The target is Hypoxic response protein 1.

Target sequence: MAYVSEVMNTRVVSVPSHEQVTKAAQLMSEHNIGSIPVVDNGQIKGMLTDRDIVLRCVAEGKDPTHVKVGDIMTTGTVYITPHQSVDDAVRMMSYEQIRRLPVVEDGKLAGIISLADLARMRDHTEVAQAICEISKP

Starting nanobody, numbered sequentially: QVQLVESGGGLVQAGGSLRLSCAASGYTISNYRIGWYRQAPGKERELVAGIRSSGSFKYYADSVKGRFTISRDNAKNTVYLQMNSLKPEDTAVYYCAATDEYRPGYKYWGQGTQVTVSS

Predicted complex (target, then binder):
């Protein structure tokens, strides 16, 4: 049984909650990611997704240079701990329809686990099933 | 405005059972994904069970698999969490959360209900 701590990426691109939405969007584009953890002083505050930007900023006619990440981020996202199993992480990502799951310990962002990274591991046949479930309408 | 109200919490002895309810008002939950979260003192909030709008895809955390059962009754606009074989480590505030099926994260949250499992 593999643990999340054994496979997580500890180099995580994040933004503070007071940052402009445009900067977060630029980081998403630069790193080819659709979600970014929001972190203040090491403490995880939520996740900002490209869908959050579309629905909570652009669709509402707001100017992303004047909207803060913390005003539109998702605060109810799931987090996982380093001590939980990779299998639990895969099931959680499948259920939540997310491809990137922040790893949190003591309120601090410890890393991130992604289905793409897990898909490169030959021992996790359930990852293919999770990718299929996430792709359903 | 969608409102979620949890009920059914309380004090129970280890090995006992409780059934939590999450009643929604202001919107029908038939198209929503519903999750039950818990947060113990000093611990991170964790998703313990979830149910999709179809009702056919359910999630259970490893810590509760085989003991907890999530279900929904769309006619009553309510989701249930049946908790059997309760352990002291199940002690936490339990929250119901709801969101659009296609949206990651949870938009609507209840106020929480305390579950305390004594040895």

All structures, and all verdicts on whether binding rises, falls or holds, are computed rather than measured.

## Round 1: R103K

What does R103K do to the binder's affinity?

Prediction: Nothing meaningful; affinity holds steady.

In the binder's CDR3, Arg103 lies near the target's similarly positive Arg56. Lysine makes no steady contact, and any relief from repulsion seems negligible. The starting design remains the reference.

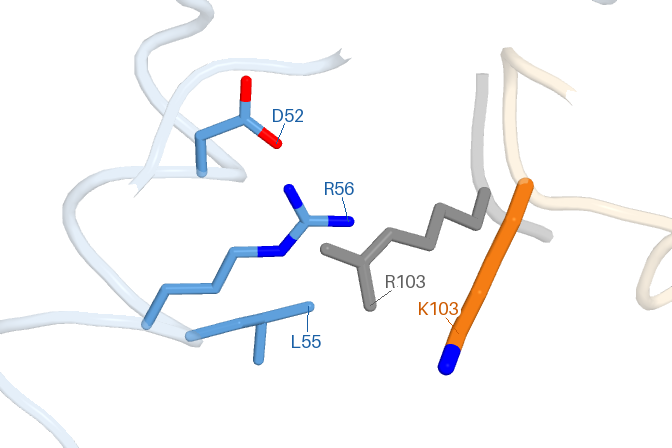
R103K near target Asp52, Leu55 and Arg56, with the old side chain gray, the new one orange and target residues blue. The close-ups each come from a single predicted structure, whose polar contacts are dashed; a bond that most other predictions lack is treated as absent in the text.

## Round 2: G50L

True or false: G50L strengthens binding.

Prediction: False; binding gets weaker.

Gly50 in CDR2 only grazes target Tyr95. The leucine variant cannot be placed confidently, perhaps because a bulky side chain has no room here. Glycine stays.

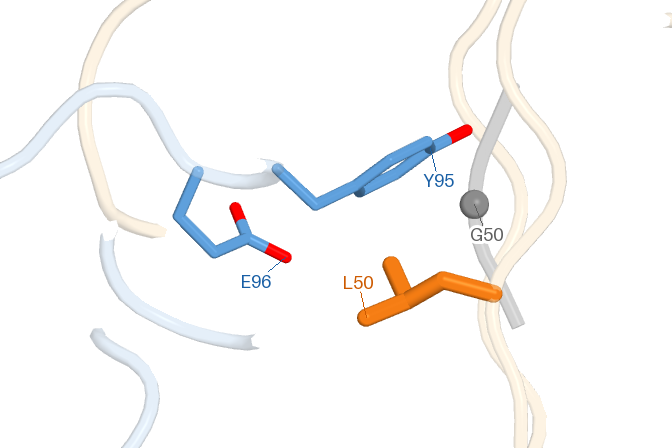
G50L beside target Tyr95 and Glu96.

## Round 3: Y59E

Is the Y59E variant a weaker or stronger partner?

Prediction: Weaker, it appears.

Tyr59 in CDR2 hydrogen-bonds to target Asp88 and rests against Arg91, Met92 and Tyr95. Glutamate gives no reliable pose, plausibly because it removes the ring and brings negative charge toward Asp88. Tyrosine stays.

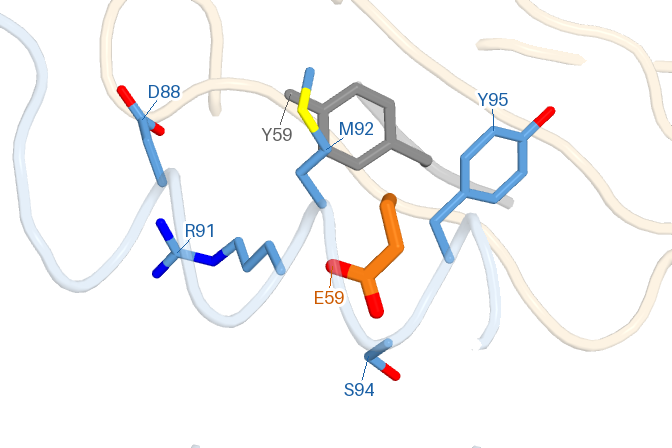
Y59E among target Asp88, Arg91, Met92 and Tyr95.

## Round 4: P104R, G105N

Weaker or stronger: the binder with P104R and G105N?

Prediction: Stronger.

Both original CDR3 residues hardly reach the target. Now Arg104 packs and hydrogen-bonds with target Gln97, while Asn105 bonds to target Asp52 and, through its own backbone, Arg56. Binder Arg33 gains hydrogen bonds as binder Ile51 loses its own. The added polar contacts probably help, though neither mutation is tested alone. This becomes the reference.

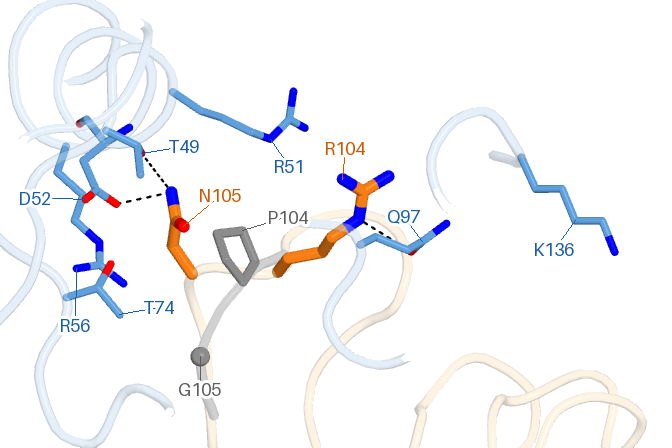
P104R and G105N near target Asp52, Arg56 and Gln97, with the old binder laid onto the new pose.

## Round 5: Y59K, Y102H, R104P

Would Y59K, Y102H and R104P help or hurt the interaction?

Prediction: Hurt, badly.

The binder gives up Tyr59's ring and the Arg104 side chain that engages target Gln97; its Tyr102 only brushes target Arg51. No dependable pose emerges, and the blame cannot be divided. The reference stands.

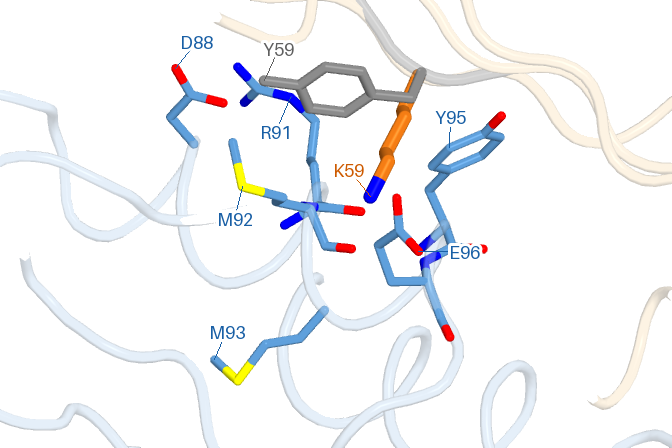
Y59K laid onto the earlier pose, near target Asp88, Arg91 and Tyr95.

## Round 6: R33Y, Y59N, Y106D

What is the net effect of R33Y, Y59N and Y106D?

Prediction: A large net loss in binding.

Arg33 in CDR1 forms a salt bridge with target Glu96, while Tyr106 in CDR3 merely skims target Arg56. Removing that bridge along with binder Tyr59 may explain the loss, but the variant's placement is uncertain. It is discarded.

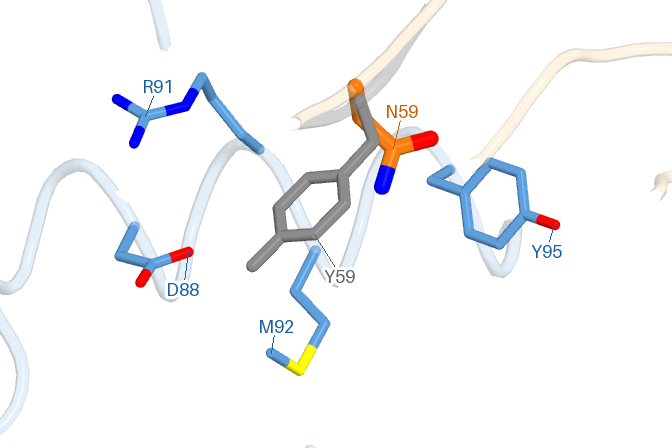
Y59N laid onto the earlier pose, near target Asp88, Met92 and Tyr95.

## Round 7: N105R

What does N105R do to affinity?

Prediction: Raises it.

Binder Asn105's bonds to target Asp52 and Arg56 give way to broader contact. Arginine lies against target Arg56 and Ile72 and hydrogen-bonds to the target backbone at Asp71, Met73 and Thr75. Its reach apparently outweighs the nearby like charge. This is the new reference.

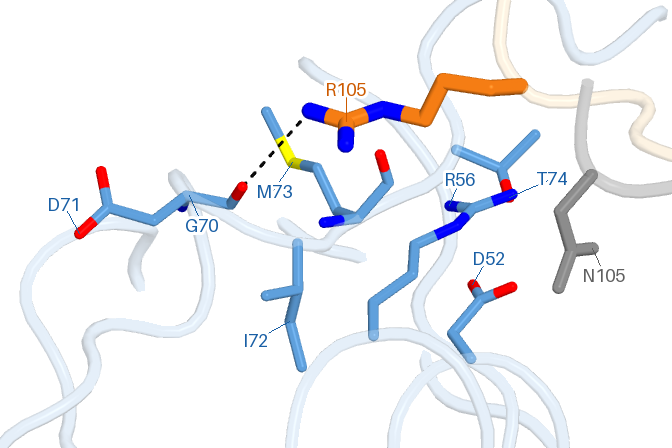
N105R among target Arg56, Asp71, Ile72 and Met73.

## Round 8: I34V, F57R, K107M

True or false: I34V, F57R and K107M together strengthen binding.

Prediction: True, binding improves.

In CDR2, Phe57 packs against target Ser94, Tyr95 and Glu133; arginine keeps the Tyr95 contact, reaches Gln97 and forms a salt bridge with Glu133. Binder position 34 loses its backbone bond to target Tyr95, and position 107 still touches target Gly76 but no longer bonds to it. The new charge pair may contribute, although it is not isolated. All three mutations are carried forward.

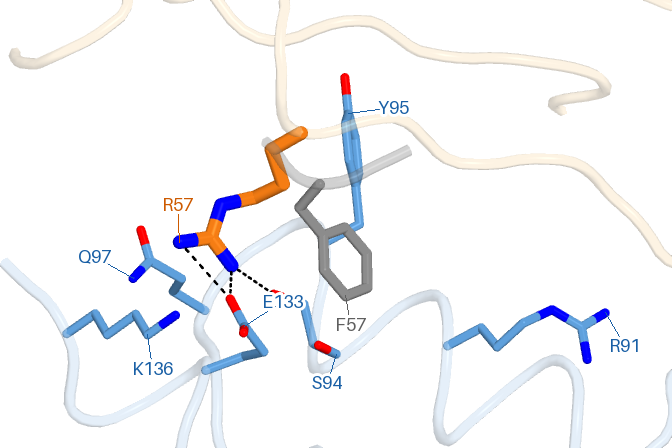
F57R near target Tyr95, Gln97 and Glu133.

## Round 9: R103K

Does R103K make the current reference a weaker or stronger partner?

Prediction: Apparently neither.

Binder position 103 now bonds to target Arg56 through its own backbone. Lysine preserves that bond, which may explain the tolerance. Arginine stays.

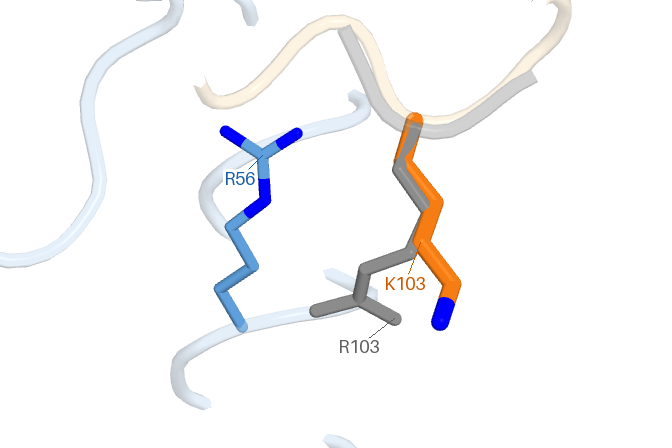
R103K beside target Arg56.

## Round 10: Y59S, R104W

Weaker or stronger: the binder with Y59S and R104W?

Prediction: Much weaker.

Binder Arg104 now forms a salt bridge with target Glu96, which neutral tryptophan cannot do, and serine is probably too small to replace binder Tyr59. Either could matter. The variant has no trustworthy pose and is dropped.

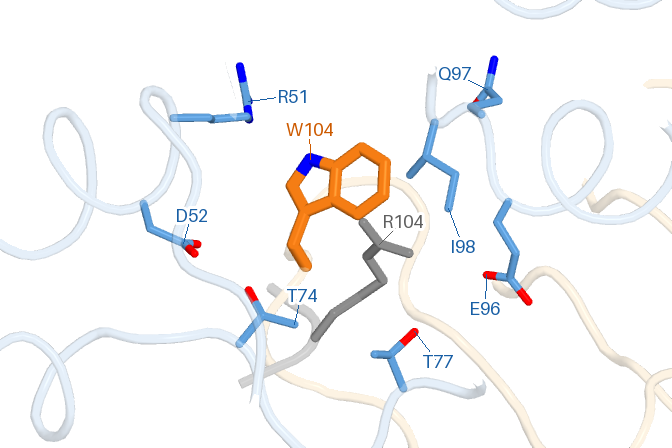
R104W near target Thr74, Glu96 and Gln97.

## Round 11: R52E, Y59N

Would R52E and Y59N help or hurt the interaction?

Prediction: Hurt, severely.

Arg52 in CDR2 leans on target Tyr95 and hydrogen-bonds to its backbone and to Gln97. Glutamate cannot donate such bonds, and asparagine lacks binder Tyr59's ring. Both may contribute, though the complex cannot be modelled confidently. Neither is kept.

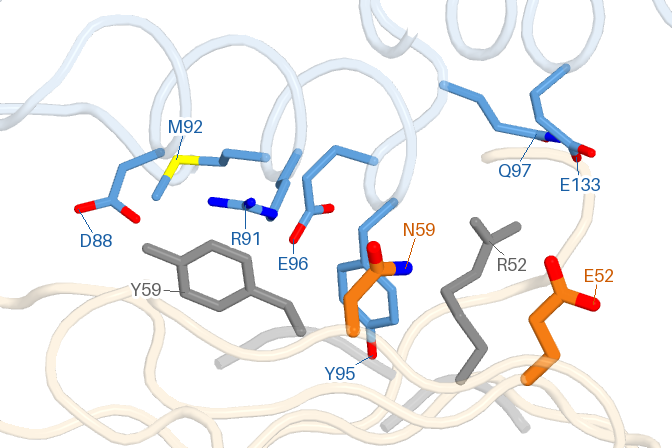
R52E and Y59N near target Asp88, Tyr95 and Gln97.

## Round 12: R33K

What is the net effect of adding R33K to the reference?

Prediction: A net loss in binding.

Lysine retains the salt bridge with target Glu96, so that contact does not explain the result. The cost may be indirect: among other shifts, binder Arg104 and Arg105 lose bonds to the target backbone at Gly76 and Gly70, respectively. Arginine stays.

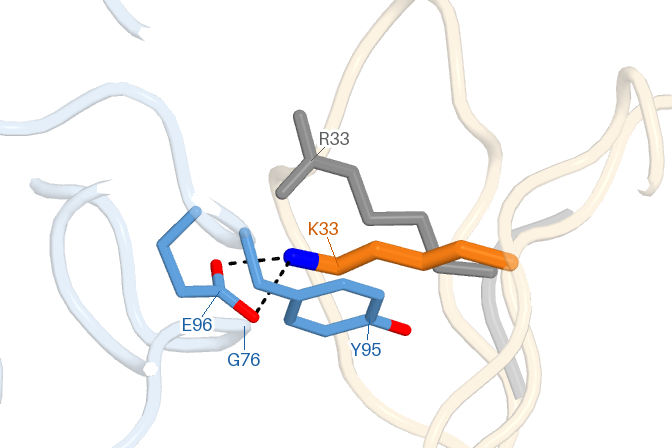
R33K near target Gly76, Tyr95 and Glu96.

## Round 13: R33K, T99D

What do R33K and T99D do to affinity?

Prediction: Lower it sharply.

The bridge to target Glu96 survives, but where CDR3's Thr99 packs against target Gly76, aspartate scarcely makes contact. The loss exceeds that from R33K alone, suggesting that aspartate adds harm, perhaps as a charge without a partner. The reference stands.

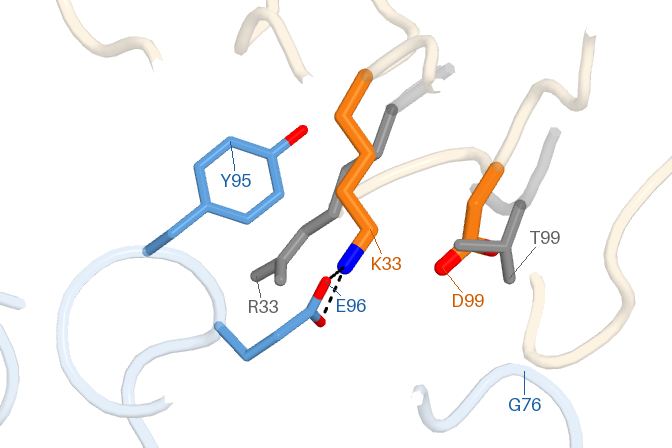
R33K and T99D near target Gly76, Tyr95 and Glu96.

## Round 14: M107K

True or false: M107K strengthens binding.

Prediction: False; binding gets weaker.

Both CDR3 side chains rest on target Gly76, and lysine even adds a bond to target Thr77's backbone, so the contacts leave the loss unexplained. Partly burying a charge may be costly. Methionine stays, and this reversal suggests it helps in round 8.

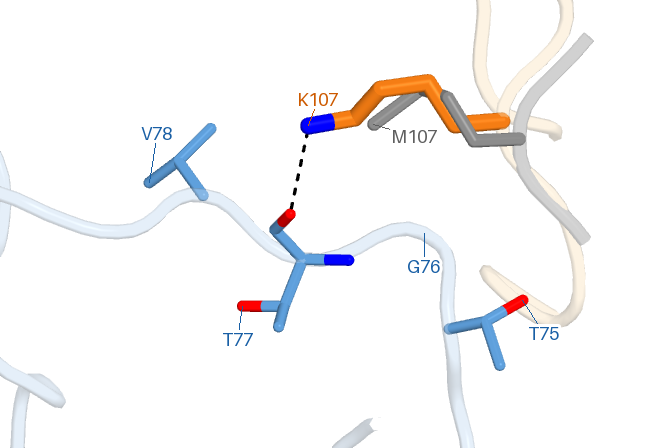
M107K beside target Gly76, Thr77 and Val78.

## Round 15: R57Y, Y59S

Is the variant with R57Y and Y59S a weaker or stronger partner?

Prediction: Far weaker, it appears.

These CDR2 mutations remove the charge paired with target Glu133 and the ring lying against target Arg91, Met92 and Tyr95. Both losses plausibly matter, but no convincing pose is available. The variant is set aside.

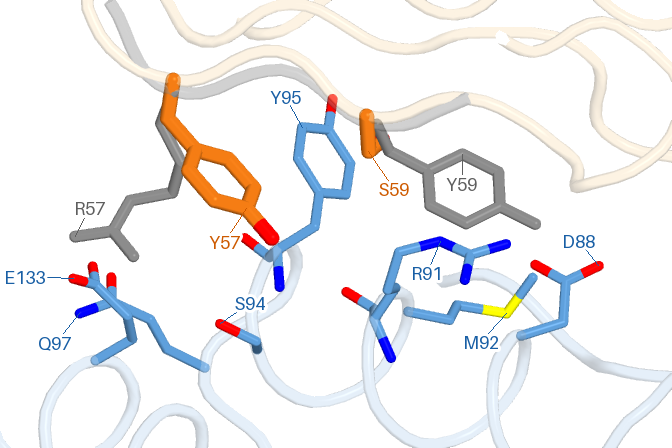
R57Y and Y59S laid onto the earlier pose, near target Asp88, Tyr95 and Glu133.

## Round 16: I51P, T99R

Weaker or stronger: the binder with I51P and T99R?

Prediction: Neither.

Proline at CDR2 position 51 loses the backbone bond to target Tyr95. Binder Arg99 trades threonine's packing against target Gly76 for hydrogen bonds to Thr77 and the Thr75 backbone, while binder Arg104 loses its salt bridge. Gains and losses may cancel. The reference is unchanged.

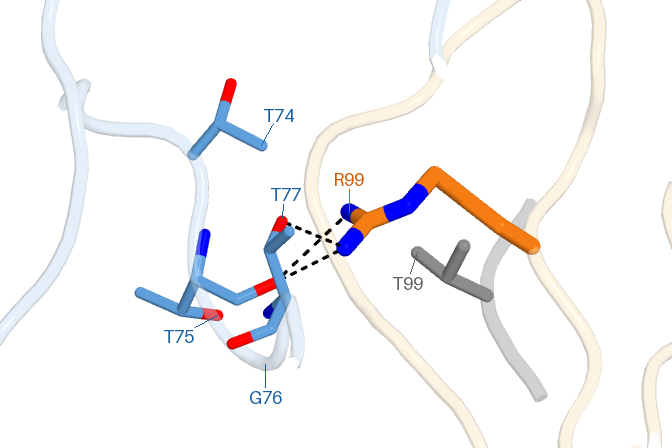
T99R beside target Thr75, Gly76 and Thr77.

## What the predictions favor

The best design comes from round 8 and carries I34V, F57R, P104R, G105R and K107M. It is predicted to bind far better than the start, with moderate confidence in its modelled interface.

Final sequence: QVQLVESGGGLVQAGGSLRLSCAASGYTISNYRVGWYRQAPGKERELVAGIRSSGSRKYYADSVKGRFTISRDNAKNTVYLQMNSLKPEDTAVYYCAATDEYRRRYMYWGQGTQVTVSS

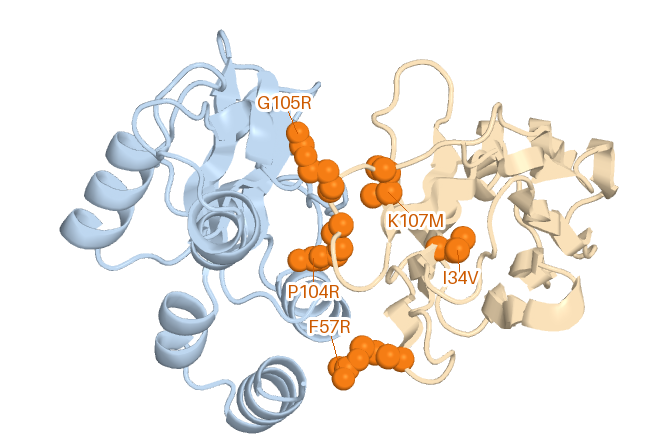
The final complex, with the target pale blue, the binder pale orange and side chains that differ from the start as orange spheres.

Around the target helix spanning Asp88 to Glu96, the predictions favor a binder with aromatic, hydrogen-bonding Tyr59, Arg52 against target Tyr95, and Arg33 and Arg57 paired with target Glu96 and Glu133. In CDR3, they favor Arg104 near target Glu96, a long Arg105 reaching the target backbone from Gly70 to Thr75, and uncharged Thr99 and Met107 against target Gly76. Support for binder Arg52, Arg57 and Arg104 comes only from contacts and combined mutations. Binder position 103 accepts arginine or lysine.

On the binder, the predictions argue against leucine at 50, lysine at 33 or 107, and probably aspartate at 99. Most consistently, every variant that replaces Tyr59 is predicted to bind more weakly.